Student: The target is spermidine synthase from Nocardioides.

Target sequence: MWEIVATERAGGFVLRHDGRDQSHVDLDDPTYLAFDYVRRMGDVVDAVGEPGAPLRVVHVGGAGMTLARYVAATRPSSPQIVLEPDAEVTELVRAELPLPRRSGIKVRPVDGRSGVAALRDGQADLLVLDAYDDGLVPADLLTREHFQDVARVLGAGTFLLNLSDRAPFAHTRRVLAGLRESFAQLAMGAEPATLRGRRDGNLMVLASTGPLPLAALRLRAQASAAPYRVLDAALVSDSFGGGVAFAD

Starting binder: DEIMEKFKKNIKQFDIFLKIIKALIKIGNKKQRKKFLALQKKAEYSKEELLEDLEDYKKNPKKKAMVISSLEEVEEFLALIKEEIIKIAKE

Predicted structure:
Amino acid sequence: MWEIVATERAGGFVLRHDGRDQSHVDLDDPTYLAFDYVRRMGDVVDAVGEPGAPLRVVHVGGAGMTLARYVAATRPSSPQIVLEPDAEVTELVRAELPLPRRSGIKVRPVDGRSGVAALRDGQADLLVLDAYDDGLVPADLLTREHFQDVARVLGAGTFLLNLSDRAPFAHTRRVLAGLRESFAQLAMGAEPATLRGRRDGNLMVLASTGPLPLAALRLRAQASAAPYRVLDAALVSDSFGGGVAFAD
Amino acid sequence: DEIMEKFKKNIKQFDIFLKIIKALIKIGNKKQRKKFLALQKKAEYSKEELLEDLEDYKKNPKKKAMVISSLEEVEEFLALIKEEIIKIAKE
């Protein structure tokens, strides 16, 4: 059951599914990102392309459209596609958390695998995978074949993938094996405690056929209130190798 | 070994900076005090993470690549702390 709950912060709302918080939306200030992992995705939005310039963005998941609202606020005139197969959550969000006029955000009621396959070559500058079903990224979004379609849609653009995992990172190693087949440049952001195996956490994977903005992301990580690391391709390869790619 | 020397050097540097920050909190104006308190918390957090890395390294010294990378990041962070101390003190 989807529901929207007001928070103590004026303009702030939490989107819940079956009693669990899924996203936070601030209708008064879309740049306020309450969840830390979303702040880290915001850092990527800030760092890709020309600062402040419009971006063509495809979102897979992100039920409250929090990151899409952030893009619309910080990069005006950005055309955005949200792939969300659950019409119930889309209808609720449109009714209770209205999008700004001329936001550039279009919601398509399709699953991510089919939705990405239908997009044109080079259609997006940034593609964000932030989709969870019962605590897991849907399996068909992590196959080598899906990543070929993602790379086709992006051209030289950036793929941002939100994973959740813990040491010894068996699942992540398999995801990275598939990404290496389609993307020359990889990076990963994570908390040190997660990397040390103290707890599970978000692993923010970036992939591109072109350059990644590692210097800018490291500056943002160093400015963060909590410790955060950004790993370059060599360290990702040394530390997260040995996986066998998922396949359709 | 060289990795242990880097741990010792970085821990000592944190201790020096934390002493300096604590002294500057006592003599700073209200605005400076707030900024130094925030910087103190960041430095304490990072030192705790460094100490955890040290204990992990002692238990398993074979996993060097991640440890070396972490120590380099700590060195960069210590340089930023130094610059931030100077900046706040001039306000």

Tutor: All structures and binding effects here are computed, and would need experiments to confirm them.

Student: What does M66D, in the binder's third helix, do?

Tutor: It ranks worse, so the starting design remains the template, meaning the best design so far. Neither version has a reliable placement on the target, so contacts cannot explain the result.

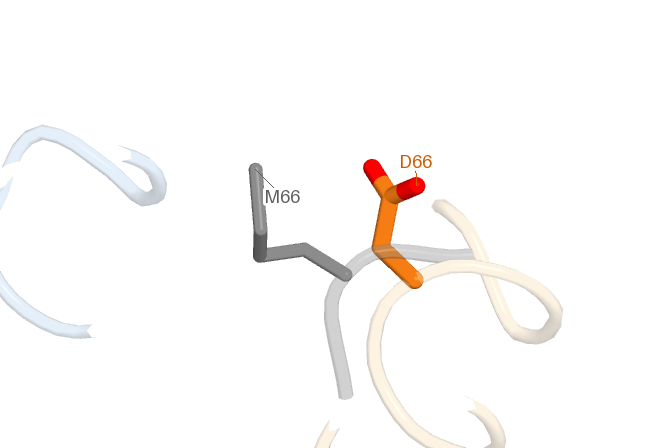
M66D with the old binder laid onto the new pose, old side chain gray and new orange; target residues, blue in close-ups, are too distant to appear here. Here and below, any dashes link polar atoms that lie close in one sampled model; the discussion ignores those that don't recur across predictions.

Student: And E76G, in the same helix?

Tutor: The calculation disfavors it. The binding arrangement is uncertain before and after. Glycine tends to destabilize helices, though that is only a possible cause.

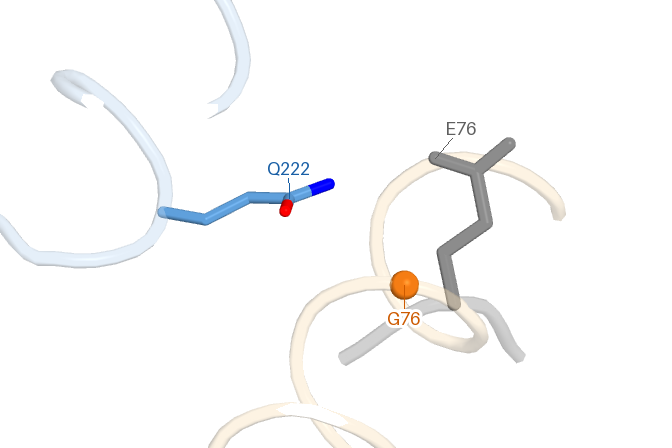
E76G beside target Gln222.

Student: How does E49I, in helix 2, fare?

Tutor: It is predicted to diminish binding, and the template stays. A branched hydrocarbon replaces an acid, but neither design docks clearly enough to show why that matters.

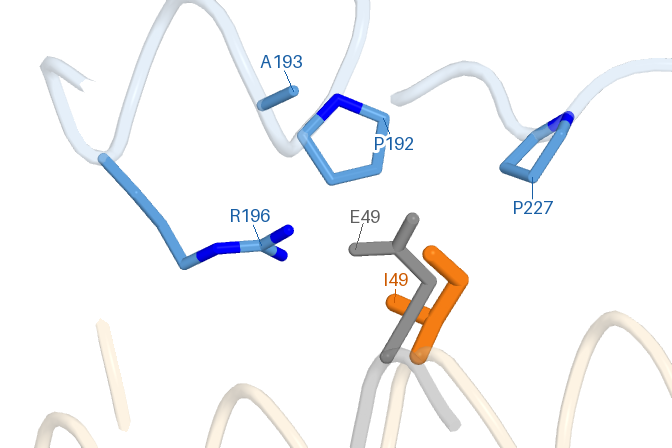
E49I with target Pro192, Ala193, Arg196 and Pro227.

Student: What about E76L?

Tutor: This ranks better and becomes the template. The binder now has a credible placement, with its Leu76 resting against Gln222 in a target helix. Leucine suits helices and can probably cover the nonpolar part of that glutamine without burying a charge.

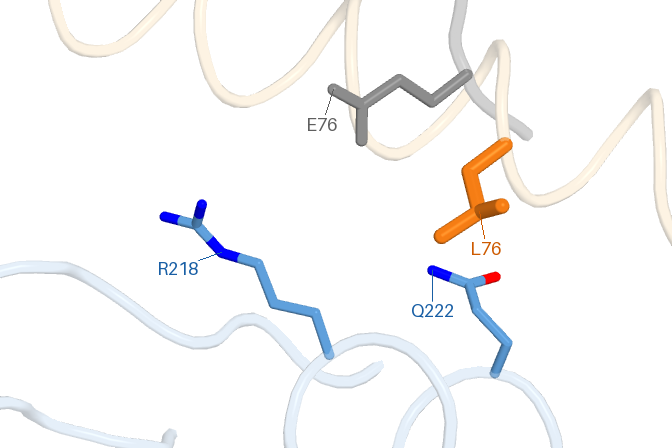
E76L near target Arg218 and Gln222.

Student: What if that position then changes by L76Q?

Tutor: The variant is expected to be a weaker binder. The placement that sets leucine against target Gln222 becomes uncertain. Simply removing the original charge seems insufficient, and nonpolar bulk appears to count. The binder keeps Leu76.

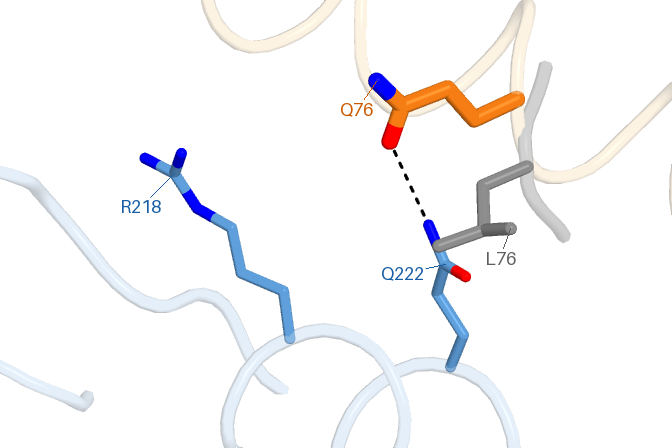
L76Q near target Arg218 and Gln222.

Student: Back in helix 2, what does E49D do?

Tutor: It ranks about the same, leaving the template as it is. Either acid lies against target Pro192 and Pro227 and makes a backbone hydrogen bond and a salt bridge with target Arg196. Shortening the side chain preserves these contacts, which fits the tie.

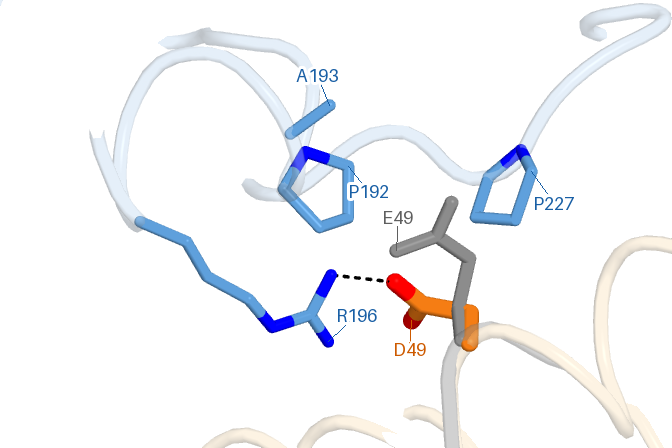
E49D among target Pro192, Ala193, Arg196 and Pro227.

Student: How about A65E, in helix 3?

Tutor: It ranks worse and is dropped. Binder Ala65 only grazes target Leu235 and Asp238, and with glutamate no dependable complex emerges. Repulsion between the new acid and Asp238 is a reasonable inference.

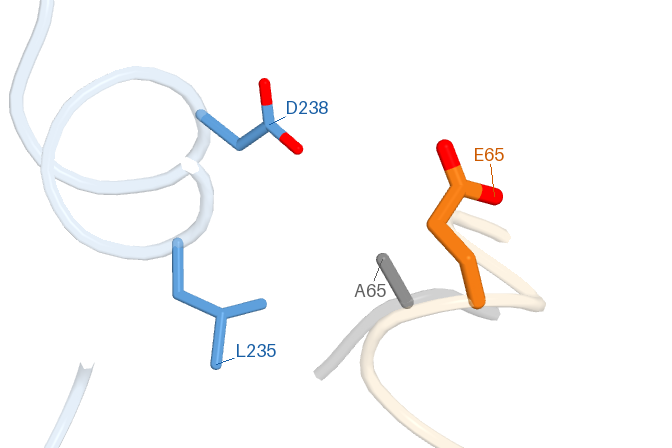
A65E laid onto the template's pose, beside target Leu235 and Asp238.

Student: What happens with D56L, in helix 2?

Tutor: The substitution is disfavored by the calculation. Binder Asp56 forms a salt bridge with target Arg196, whereas the leucine variant cannot be placed reliably. Leucine has no way to pair with that positive charge, which probably explains the loss.

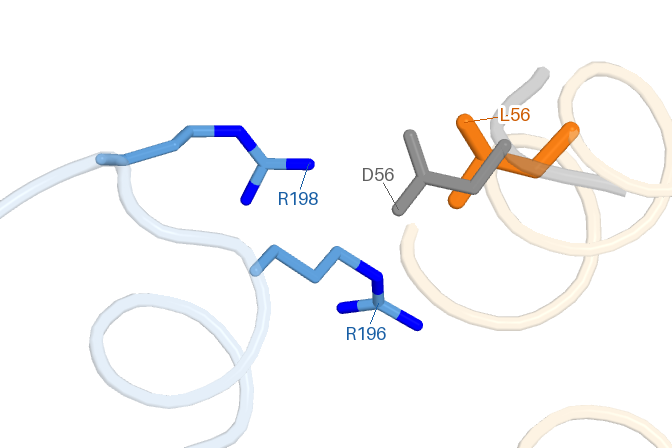
D56L with target Arg196 and Arg198.

Student: And M66R?

Tutor: That ranks far worse. In this template, binder Met66 nestles against Leu231 on a target strand, and arginine leaves the docking unresolved. A charged group likely suits this hydrophobic spot poorly, in keeping with the aspartate result.

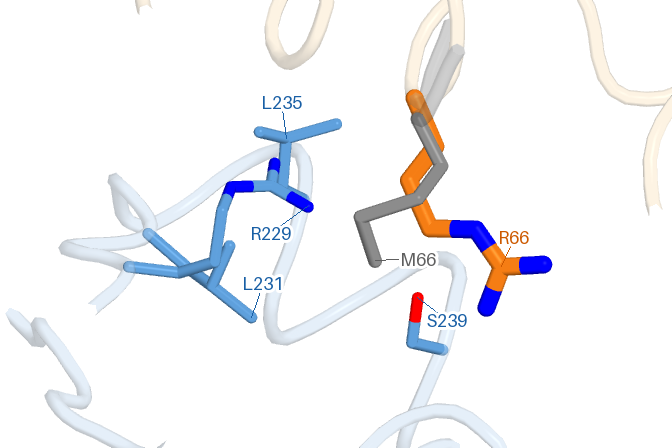
M66R laid onto the template's pose, with target Arg229, Leu231, Leu235 and Ser239.

Student: What does reversing a charge with D56R do?

Tutor: It is predicted to diminish binding sharply. The acid that pairs with target Arg196 is gone, and no clear placement remains. Arginine would bring positive charge near target Arg196 and Arg198, plausibly turning attraction into repulsion. Asp56 stays in the binder.

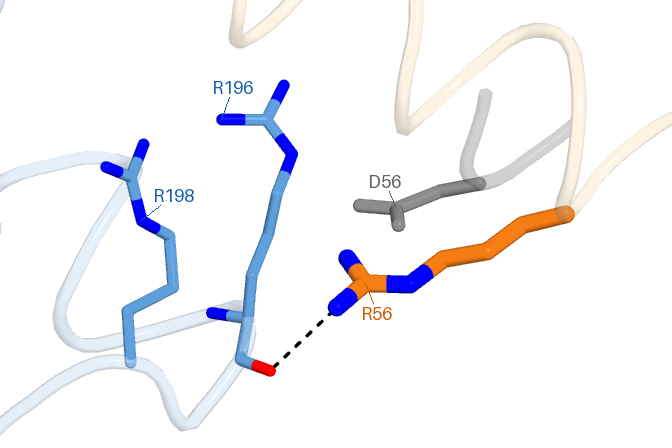
D56R with target Arg196 and Arg198.

Student: How does F77E, in helix 3, turn out?

Tutor: The calculation strongly disfavors it, so the template holds. Binder Phe77 leans on target Gln222, while the variant's position is uncertain. The cause could be losing the ring or adding an acid, and this step cannot separate the two.

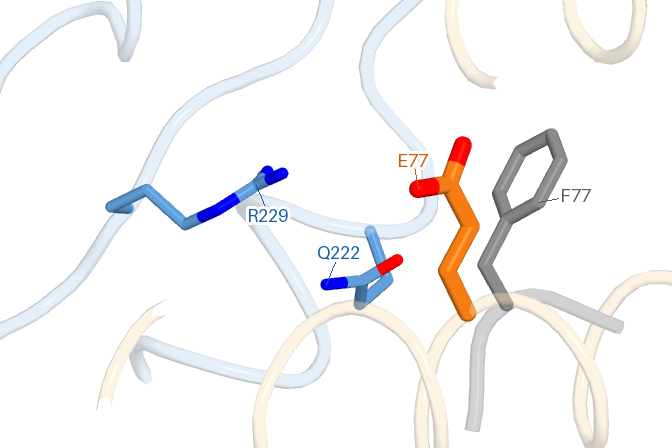
F77E near target Gln222 and Arg229.

Student: What about E49N?

Tutor: It ranks far better and is the new template. Binder Asn49 retains the packing against target Pro192 and Pro227 and the backbone hydrogen bond with target Arg196, while a hydrogen bond replaces the salt bridge. Elsewhere, binder Lys42 loses its hydrogen bond to the backbone of target Ser224.

These contacts alone do not explain so large a gain. Aspartate is similar in size yet brings no benefit, and isoleucine ranks worse in the starting design. Perhaps a neutral amide is easier than an acid to tuck against prolines, while still offering hydrogen bonds that a hydrocarbon cannot.

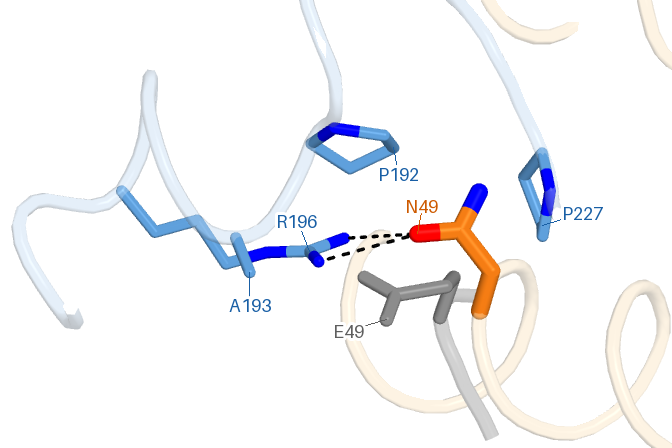
E49N among target Pro192, Ala193, Arg196 and Pro227.

Student: What is the effect of K42I, also in helix 2?

Tutor: This variant is expected to be a much weaker binder and is set aside. Binder Lys42 donates a hydrogen bond to the backbone of target Gln222; with isoleucine, the complex is poorly defined. Lysine's reach and amino group probably suit an exposed carbonyl near the end of that target helix.

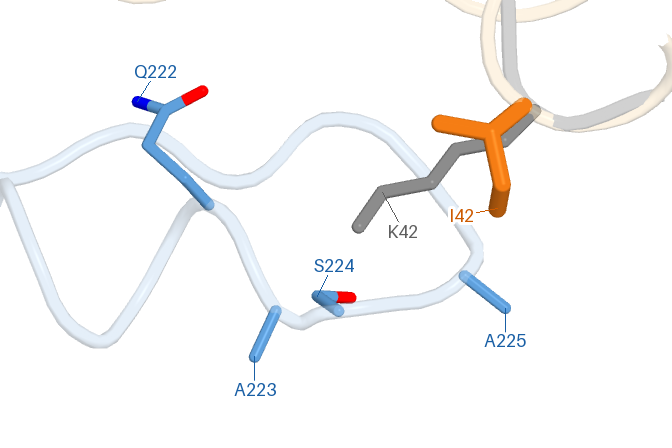
K42I laid onto the template's pose, with target Gln222, Ala223, Ser224 and Ala225.

Student: And N49D/S70E together?

Tutor: The pair ranks far worse, and neither is kept. In the template, Asn49 engages target Pro192, Arg196 and Pro227, while binder Ser70 in helix 3 just brushes target Arg229. The variant has no trustworthy placement. Earlier steps suggest that restoring an acid at 49 is costly, but the share due to S70E is unknown.

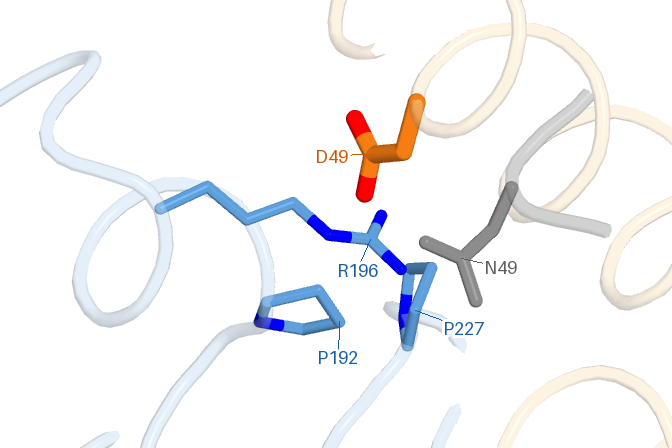
The N49D substitution with target Pro192, Arg196 and Pro227.

Student: What does S69N do in helix 3?

Tutor: It is strongly disfavored. Binder Ser69 hydrogen-bonds to target Arg229, whereas Asn69 sits against target Leu235 instead. Binder Met66 gains packing with Arg229, and binder Glu73 a backbone hydrogen bond with target Gln222, but these apparently do not compensate. The small hydroxyl seems the better fit, and serine stays.

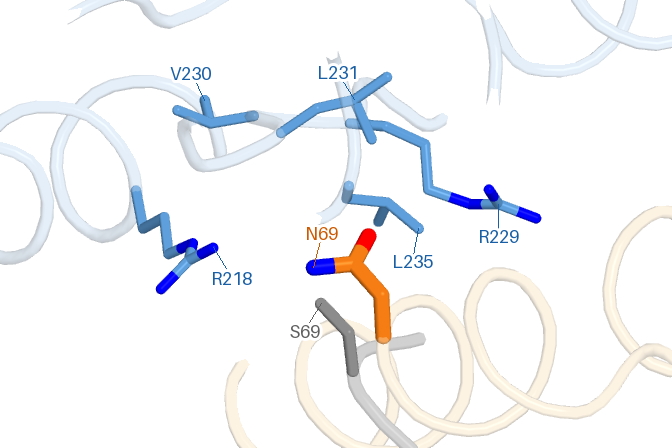
S69N with target Arg218, Arg229, Val230, Leu231 and Leu235.

Student: How about E73D, one turn along?

Tutor: It is predicted to boost binding and is carried forward. Binder Asp73 keeps the salt bridges to target Arg218 and Arg229. Its packing shifts from Arg229 to target Gln222, and it gives up a hydrogen bond to the backbone of target Val230.

Meanwhile, binder Glu72 gains a salt bridge with Arg218, and binder Lys42 moves its hydrogen bond from the backbone of target Gln222 to that of Ala223, also meeting target Ala225. The shorter acid may let its neighbors settle more favorably.

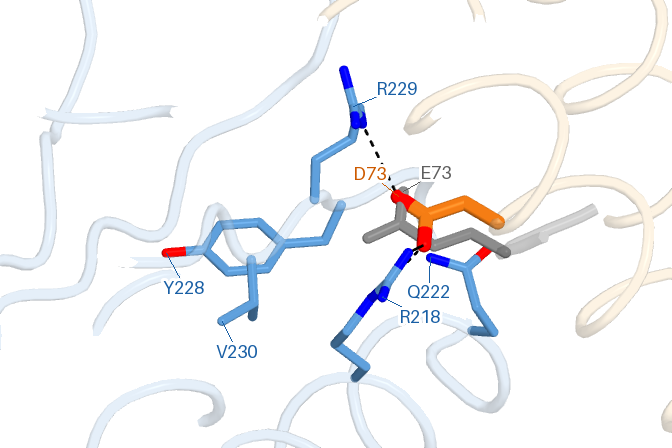
E73D with target Arg218, Gln222, Tyr228, Arg229 and Val230.

Student: What comes of D53T/A65R?

Tutor: The calculation favors the pair, which joins the template. In helix 2, Thr53 hydrogen-bonds to target Arg196 where aspartate makes a salt bridge. In helix 3, Arg65 replaces alanine's glancing contact with packing against target Ala234, Leu235 and Asp238, plus a salt bridge to Asp238. Packing is lost between binder Tyr45 and target Ala226, and between binder Glu52 and Arg196.

A helpful charge pairing at 65 would fit the poorer showing of glutamate there, but neither substitution is tested alone, so neither can take the credit.

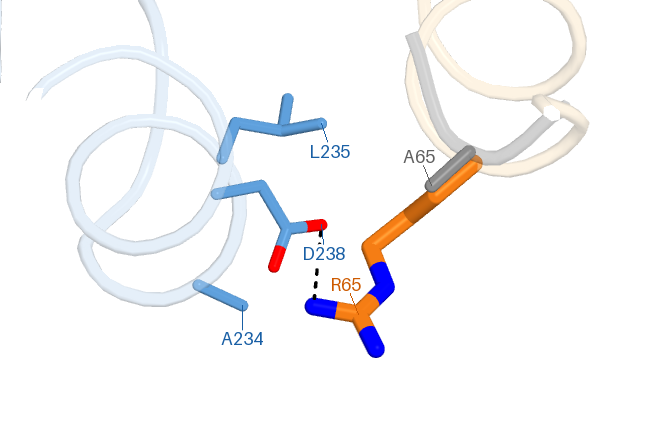
The A65R substitution beside target Ala234, Leu235 and Asp238.

Student: And F77G?

Tutor: It ranks better and is kept. Binder Gly77 hardly reaches target Gln222, against which phenylalanine packs, and the hydrogen bond from binder Lys42 returns from the backbone of target Ala223 to that of Gln222. Removing bulk may ease the fit nearby, though the contacts do not establish that. Since the ring is dispensable here, the trouble with F77E more likely lies in the acid.

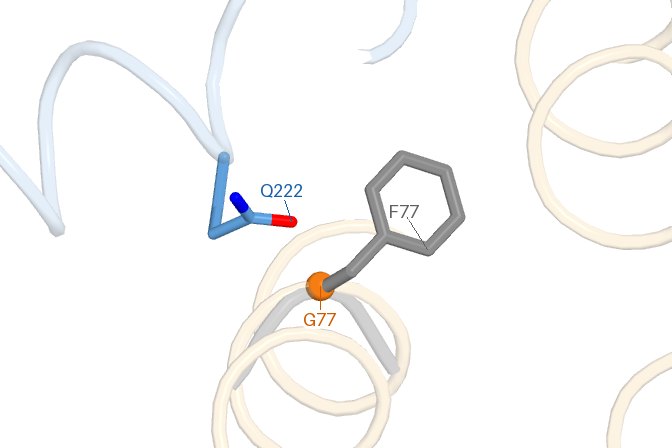
F77G beside target Gln222.

Student: Which design comes out best overall?

Tutor: The one carrying E49N/D53T/A65R/E73D/E76L/F77G. It ranks far better than the start, and its interface is predicted with confidence.

Its sequence is: DEIMEKFKKNIKQFDIFLKIIKALIKIGNKKQRKKFLALQKKAEYSKENLLETLEDYKKNPKKKRMVISSLEDVELGLALIKEEIIKIAKE

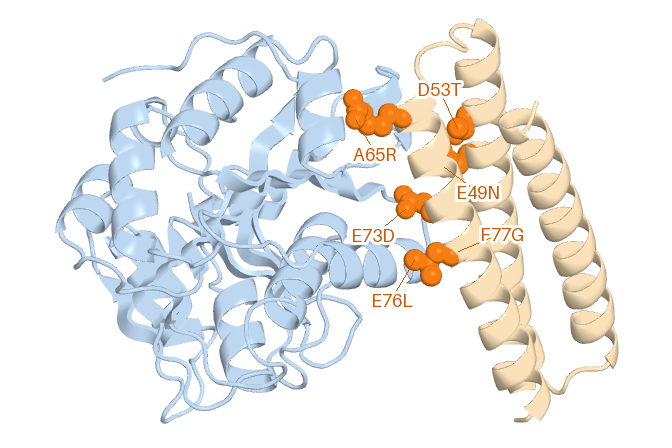
The whole final complex, with the target pale blue, the binder pale orange and side chains that differ from the start as orange spheres.

Student: So what does this target want from a binder?

Tutor: The predictions favor helices that combine polar partners for the target's arginines with nonpolar packing alongside. On binder helix 2, Asn49, Glu52, Thr53 and Asp56 gather around target Arg196. An acid is preferred at 56, but a small neutral amide at 49, next to the target's prolines. Binder Tyr45 lies against target Pro227, and position 42 favors a long hydrogen-bond donor, with lysine reaching the backbone of target Gln222 and Ser224.

On helix 3, the favored design sets Ser69, Ser70 and the short acid Asp73 against target Arg229, and Arg65 opposite target Asp238. Nonpolar packing comes from binder Met66 on target Leu231 and Leu235, and from binder Leu76 and Leu80 on target Leu219 and Gln222. Glycine is the best residue tried at 77. The roles of binder Tyr45, Glu52 and Leu80 rest on modelled contacts alone.

The predictions argue against charge at binder position 66, glutamate at 65 or 77, leucine or arginine at 56, isoleucine at 42 or 49, a return to an acid at 49, asparagine at 69, and glycine or a polar side chain at 76.